Mutations in a nanobody designed against a LITAF domain-containing protein

The starting design is a 118-residue nanobody (VHH), modelled against strands and adjoining loops of a LITAF domain-containing protein from Secundilactobacillus pentosiphilus. All structures and binding effects here are computed, and would take experiments to confirm.

Target sequence: MTETKEQQGCPYCHEPFKNLLVEPGIAEYITLTGNIYSLTTEIANFGFTNFPLSYCPCCGRKLGDHD

Starting nanobody: QVQLVETGGGLVQAGGSLRLSCATSGFSSNNYFTGWYRQAPGKERELVASIFANGNTAYADSVKGRFTISRDNAKNTISLEMNSLKPDDTAVYYCNIQSYDDYYYENWGQGTQVTVSS

In silico complex, binder last:
Amino acid sequence: MTETKEQQGCPYCHEPFKNLLVEPGIAEYITLTGNIYSLTTEIANFGFTNFPLSYCPCCGRKLGDHD
Amino acid sequence: QVQLVETGGGLVQAGGSLRLSCATSGFSSNNYFTGWYRQAPGKERELVASIFANGNTAYADSVKGRFTISRDNAKNTISLEMNSLKPDDTAVYYCNIQSYDDYYYENWGQGTQVTVSS
Repeated sequence: MTETKEQQGCPYCHEPFKNLLVEPGIAEYITLTGNIYSLTTEIANFGFTNFPLSYCPCCGRKLGDHD
Repeated sequence: QVQLVETGGGLVQAGGSLRLSCATSGFSSNNYFTGWYRQAPGKERELVASIFANGNTAYADSVKGRFTISRDNAKNTISLEMNSLKPDDTAVYYCNIQSYDDYYYENWGQGTQVTVSS
């Protein structure tokens, strides 16, 4: 499976991971920990949650299975 | 438990500037949220400026373009630079920090009073 040029350069699923959403009390962005990509939601005064991702929600790049 | 000490408040005329500082007991990592909140008499505490764990910032619409949040991990300080101050900015300002590496609990300092006269 071949990545497009947009997928290869997507700032949301490559470090340093641009935010998908930013408001004063909440941010969403992708994190990579131990080869697992996750959608991280950071919530002021609560903490954060992580939802594992197989594909980038912005560009559709398959995550974690190539290379 | 993180200790928070806010300083830099005072009385200024409308249009003036202040720089608030928040001294913290420090963190062993960069995985934390930082916010400046304010509370005017009879109102709820309002989050006005944020730095997220990834380093990005966000601001309430009421302060955008006038306030700048920053942090200096080497000095364990968080700052709020306030420009073009308005009487409506009058409040007690609090910093708050939440580490994602530990079990967290909300922790508030005494705050610092900002009073903007017309």

Numbering runs sequentially along each chain, not by an antibody scheme. In the binder's CDR2 loop, Phe52 lies across target Gly25, Ile26, Ala27 and Glu42. Binder Asn54 and Asn56 hydrogen-bond to target Asn19, while binder Leu47, Ser50 and Ala58 gather around target Glu23 and Pro24. CDR1 meets target Ala44 through Phe33, and CDR3 reaches the target's Glu42 to Phe48 stretch through Gln98 and Tyr100. Each mutant is made from and compared with the working design, the best sequence so far.

The F33W+F52L change is predicted to hurt binding. It enlarges the ring beside target Ala44 and removes the one over Gly25 to Ala27. Either could spoil the fit, but the mutant has no reliable placement from which to judge.

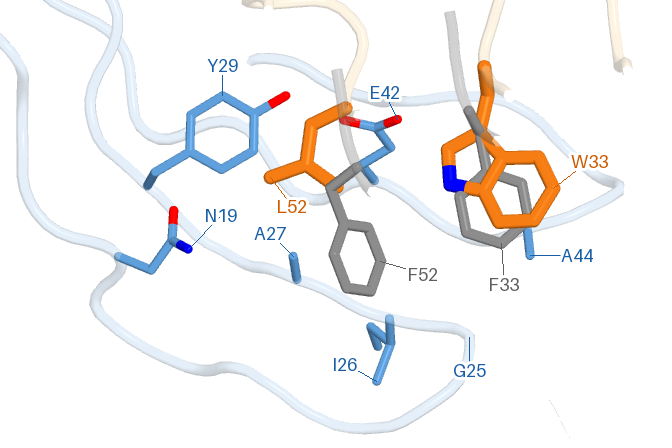
F33W and F52L near target Ile26, Glu42 and Ala44, with old side chains gray, new ones orange and target residues blue. In every panel, a dashed line is a polar contact in that particular model; only those that persist from model to model count as bonds in the text.

With S50P+F52Q+Y104L, the nanobody is expected to bind more loosely. Proline lacks the hydroxyl with which Ser50 can bond to the backbone of target Pro24, and glutamine puts a polar group in place of the Phe52 ring. Tyr104, in CDR3, has no stable contact to lose. The new contacts are uncertain.

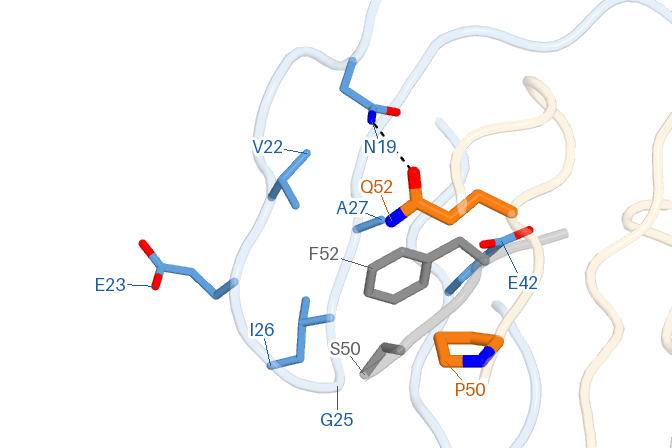
S50P and F52Q beside target Val22, Gly25 and Ile26.

The binder with F52W+Q98S+Y100W is predicted to underperform the working design. Both rings that meet target Glu42 grow, while the glutamine bonded to the backbone of target Asn45 becomes a short serine. Crowding and lost reach are plausible, though no dependable complex emerges.

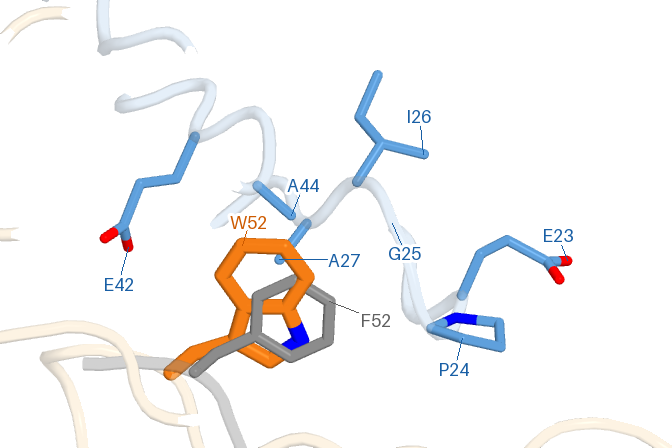
F52W with target Gly25, Ile26, Ala27 and Glu42.

The F52Y+E106W change weakens predicted binding. It adds a hydroxyl to the ring lying on target Gly25 to Ala27, and a bulky group at a CDR3 position with no regular target partner. The binding geometry is unresolved, and neither mutation can be singled out.

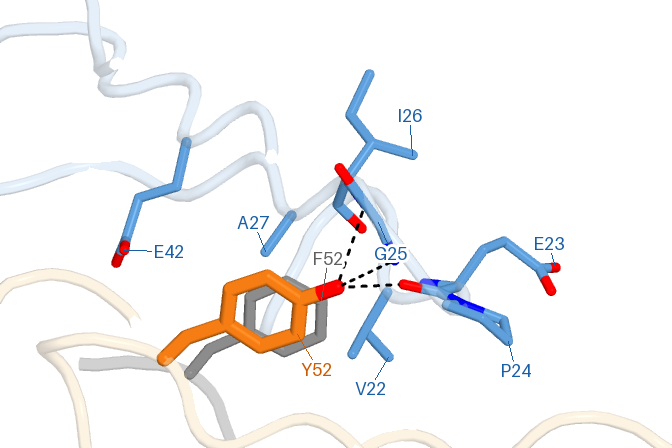
F52Y facing target Val22 to Ala27 and Glu42.

With F33Y alone, modelled binding is looser. Phe33 rests against the methyl group of target Ala44, and an added hydroxyl may be hard to accommodate among the present neighbours. Where the tyrosine would sit is unclear.

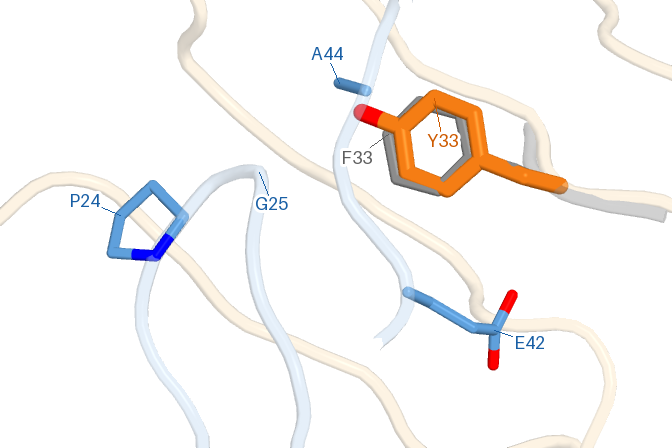
F33Y near target Pro24, Gly25, Glu42 and Ala44.

The Y32G+F52L+N56H mutant falls short of the working design in predicted binding. Tyr32 in CDR1 only grazes target Glu42, but the other mutations replace the central ring and a hydrogen-bond partner of target Asn19. Without a trustworthy placement, the cause stays open.

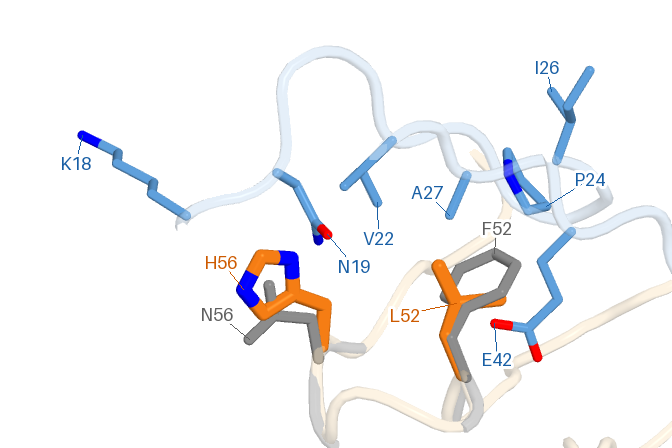
F52L and N56H laid onto the earlier design's pose, near target Asn19, Ile26 and Glu42.

The F52W+Y100N change is computed to impair binding. It enlarges the CDR2 ring and removes the CDR3 ring from target Glu42, Gly47 and Phe48, leaving no well-defined complex. Every mutant replacing Phe52 has fared worse, which suggests phenylalanine suits this patch, although none changes it alone.

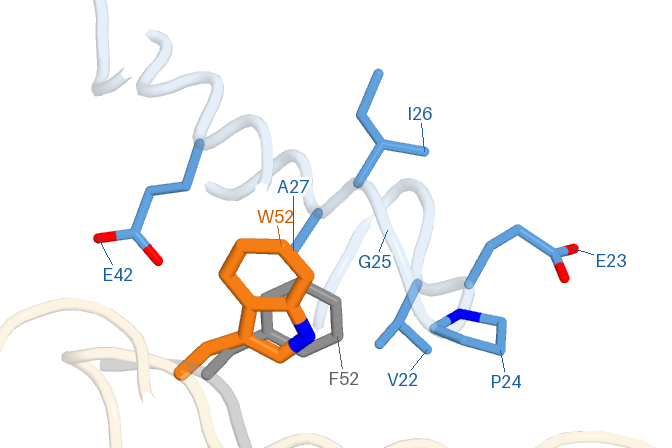
F52W alongside target Gly25, Ile26, Ala27 and Glu42.

With Y104F, the nanobody is expected to bind much like the working design. Neither ring makes lasting contact with the target, so the hydroxyl appears to matter little here. The mutation is not kept.

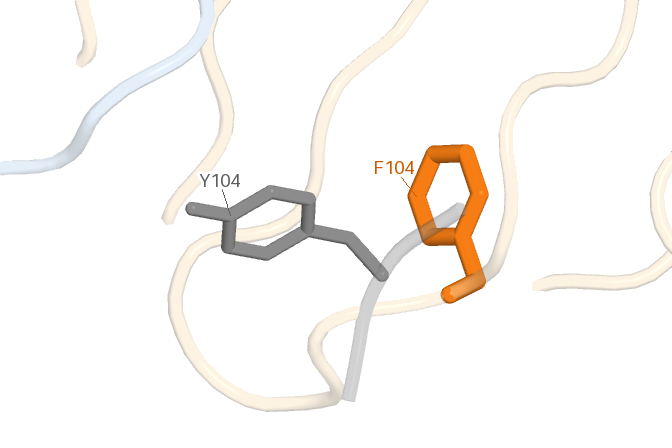
Y104F with the old binder laid onto the new pose and no target residue close enough to draw.

The binder with Y100D roughly matches the working design in predicted binding. Aspartate still touches target Phe48, but gives up the hydrogen bond to Glu42 and the packing against Glu42 and Gly47. Those contacts therefore seem dispensable, though with no gain Tyr100 stays.

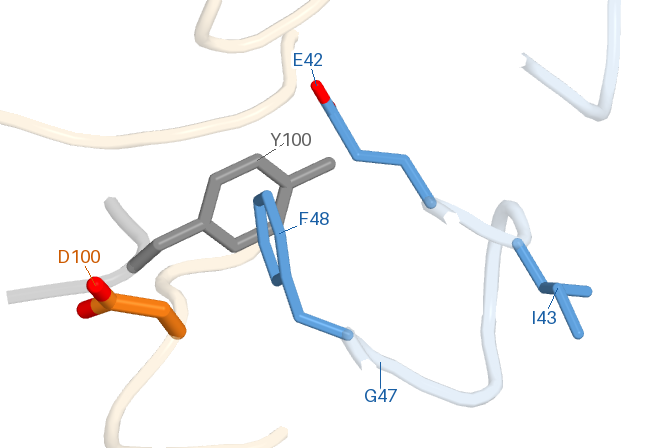
Y100D beside target Glu42, Gly47 and Phe48.

The F33Y+S50N+Y104V change is about neutral for predicted binding. Tyr33 keeps the contact with target Ala44, and Asn50 bonds to the target backbone at Gly25 instead of Pro24. Val104 finds no steady partner, but binder Tyr105 now meets target Phe46. Because F33Y alone fares worse, its companions appear to compensate. The starting sequence remains the working design.

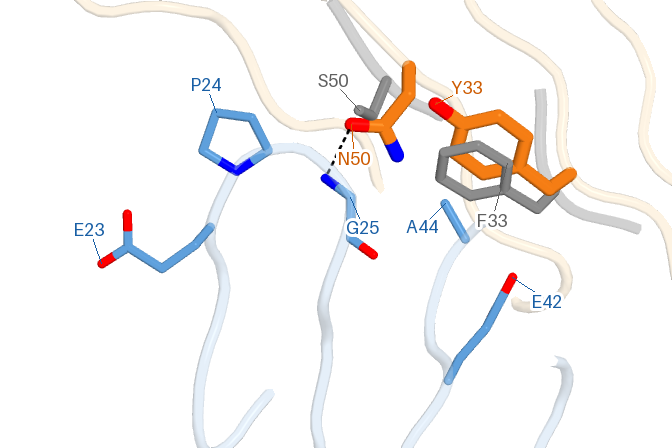
F33Y and S50N with target Pro24, Gly25 and Ala44.

With F33H+Y100L+E106F, computed binding is weaker. A more polar ring replaces the one against target Ala44, position 100 loses its ring, and position 106 its charge. The tolerance of Y100D hints that losing that tyrosine is not enough to explain this, but the mutant's contacts cannot be assigned.

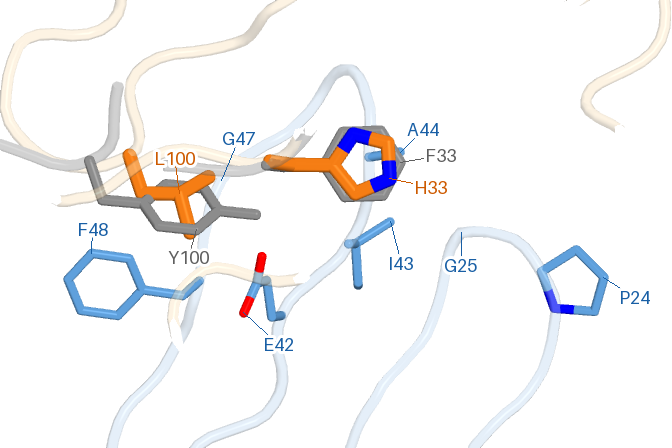
F33H and Y100L near target Glu42, Ala44 and Phe48.

The binder with N56S+Q98D+Y104F is predicted to outbind the working design by a wide margin, and replaces it. The shorter Ser56 and Asp98 keep their respective hydrogen bonds to target Asn19 and the Asn45 backbone while shedding the accompanying packing. The backbone of binder Asn54 gains a bond to target Glu42, and Phe104 still has no stable contact. Shorter side chains may let the loops settle better, but no single mutation can take the credit.

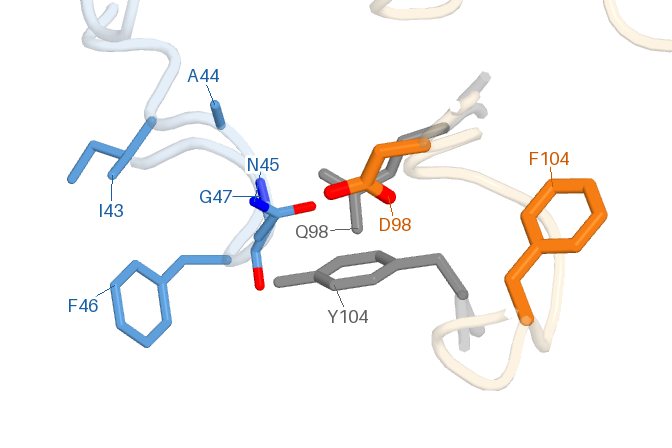
Q98D and Y104F with target Ile43 to Gly47.

The S50L+E106H change sharply hurts predicted binding. Leucine removes the hydroxyl and adds bulk beside target Pro24 and Gly25, a site that has accepted polar serine and asparagine. Binder Glu106 has no steady contact, making position 50 the likelier cause, though the mutant cannot be placed with confidence.

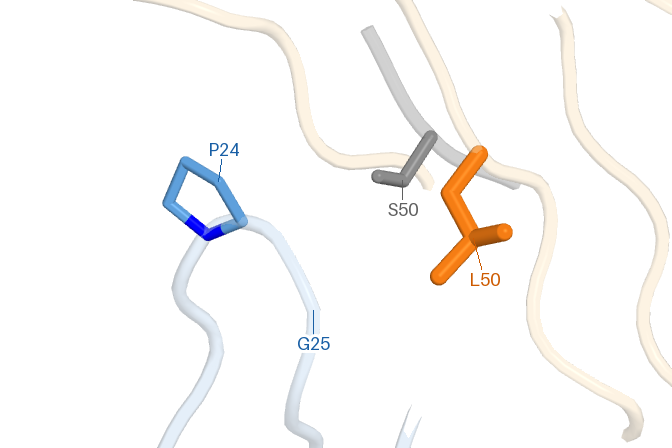
S50L next to target Pro24 and Gly25.

With S56R+Y59I, the nanobody is expected to bind far more loosely. The long arginine trades the bond to target Asn19 for bonds to the Pro16 and Phe17 backbone, while position 59 only brushes target Pro24 either way. Binder Ser50 and Phe52 lose packing against target Pro24 and Val22 respectively, and the Asn54 backbone bond to target Glu42 disappears. The new bonds seem to come at the cost of how CDR2 sits.

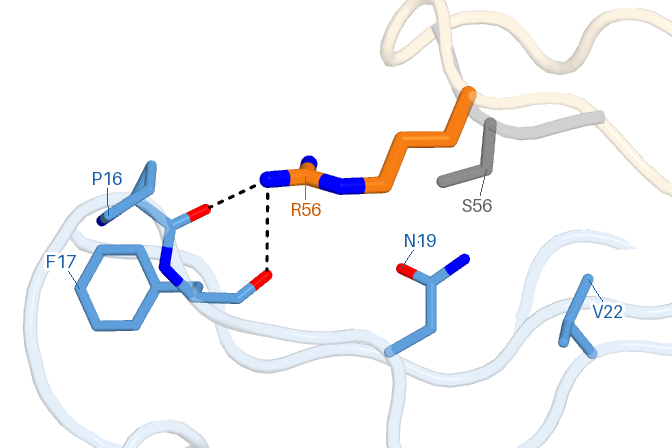
S56R near target Pro16, Phe17, Asn19 and Val22.

The A53M+D98Q mutant outbinds the working design in the predictions and is carried forward. Met53 keeps alanine's backbone bond to target Glu42 and adds packing against Glu42 and Phe48. The restored Gln98 retains the bond to target Asn45 and lies against Asn45 and Gly47. Elsewhere, binder Phe104 reaches target Phe46, Ser50 shifts from target Pro24 to bond with the Gly25 backbone, and Phe33 leaves target Ala44. Covering the target's two phenylalanines plausibly outweighs the losses.

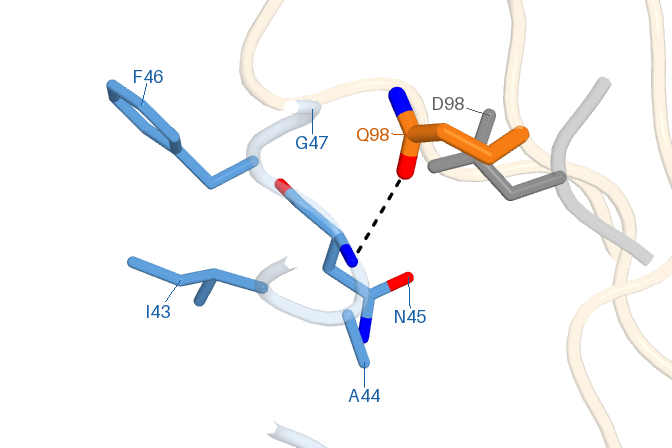
D98Q beside target Asn45, Phe46 and Gly47.

The M53L change helps predicted binding and joins the working design. Leucine makes the same contacts with target Glu42 and Phe48, but its branched, less flexible side chain may fit them better. Binder Tyr32 now meets target Phe48, Gln98 moves its packing from target Asn45 to Phe46, and Ala58 loses touch with target Val22.

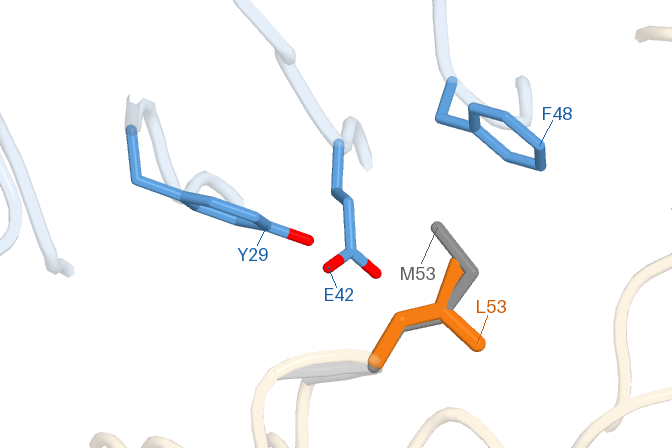
M53L among target Tyr29, Glu42 and Phe48.

With A58M, modelled binding is far looser. The small Ala58 sits against target Glu23 and Pro24, whereas the methionine mutant has no convincing bound arrangement. There is probably too little room for a long side chain.

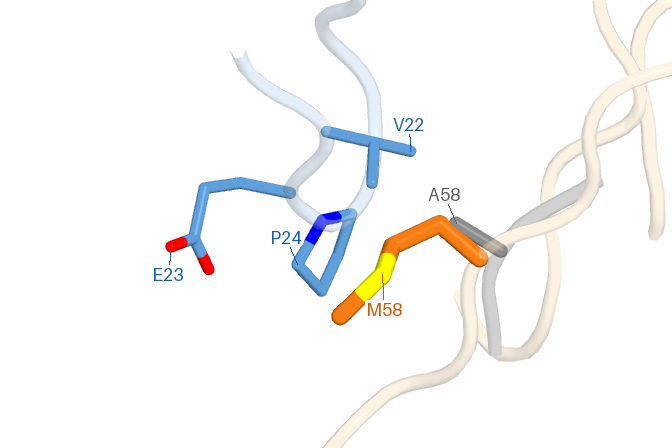
A58M beside target Val22, Glu23 and Pro24.

The binder with Y32F+S56D is predicted to fall far below the working design. Phe32 only skims target Phe48, against which tyrosine packed. Asp56 still bonds to target Asn19, and binder Tyr103 even gains contact with target Gly47 and a bond to the Phe48 backbone. The contacts do not explain so large a drop, though added negative charge against an acidic target may contribute.

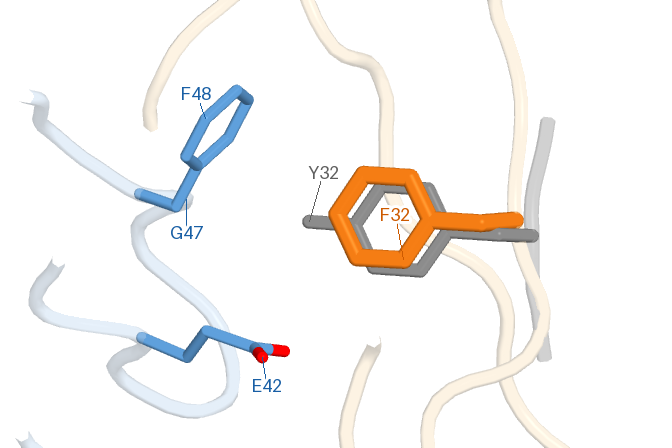
Y32F near target Glu42, Gly47 and Phe48.

The N54S+N96S+F104L change greatly weakens predicted binding. Ser54 stays against target Tyr29 but loses the bond to Asn19, presumably for lack of reach. Ser96 gives up a marginal contact with target Asn45, while Leu104 retains both packing and a backbone-to-backbone bond with target Phe46. The missing Asn19 bond and the lost aromatic pairing are both possible causes.

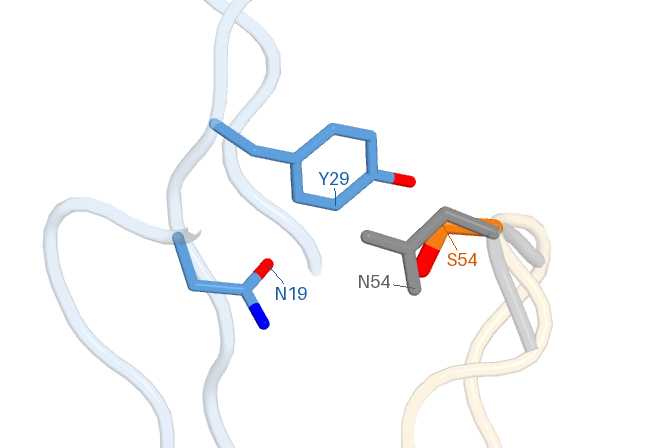
N54S with target Asn19 and Tyr29.

The best design overall carries A53L+N56S+Y104F. It is predicted to bind far better than the starting nanobody, with a confidently modelled interface.

Final nanobody: QVQLVETGGGLVQAGGSLRLSCATSGFSSNNYFTGWYRQAPGKERELVASIFLNGSTAYADSVKGRFTISRDNAKNTISLEMNSLKPDDTAVYYCNIQSYDDYFYENWGQGTQVTVSS

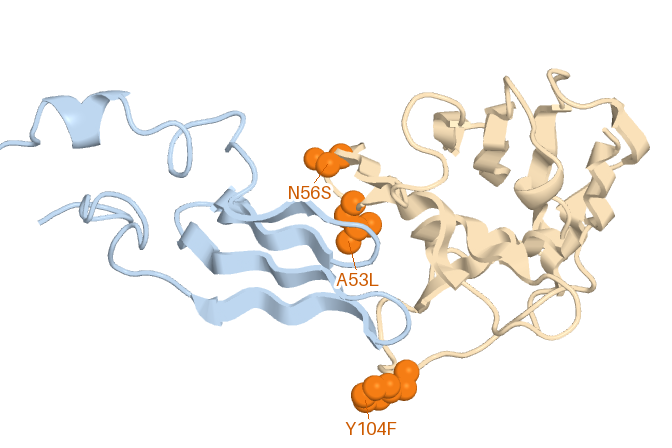
The whole final complex, with the target pale blue, the binder pale orange and side chains that differ from the start as orange spheres.

The predictions favor a binder whose CDR2 carries much of the interface. Phe52 covers target Val22, Gly25 to Ala27 and Glu42. Position 53 bonds to target Glu42 through its backbone and suits a hydrophobic side chain reaching Phe48, with leucine preferred to methionine. Neutral, polar Asn54 and Ser56 hold target Asn19, a small polar residue at 50 meets the target backbone around Gly25, and position 58 stays small.

On the other side, the predictions favor aromatic cover for the target's phenylalanines: binder Tyr32 and Tyr100 on Phe48, and Tyr103 and Phe104, alongside Gln98, on Phe46. Position 100 also tolerates aspartate in the starting design. Framework Tyr37 and Leu47 add contacts with target Asn45 and Pro24 respectively.

The clearest things to avoid are bulk at binder position 58 and, in the starting design, F33Y on its own. Replacing Phe52, shortening Asn54, charging position 56 and putting leucine or proline at 50 also look unfavorable in the predictions, although that evidence comes only from combined mutations.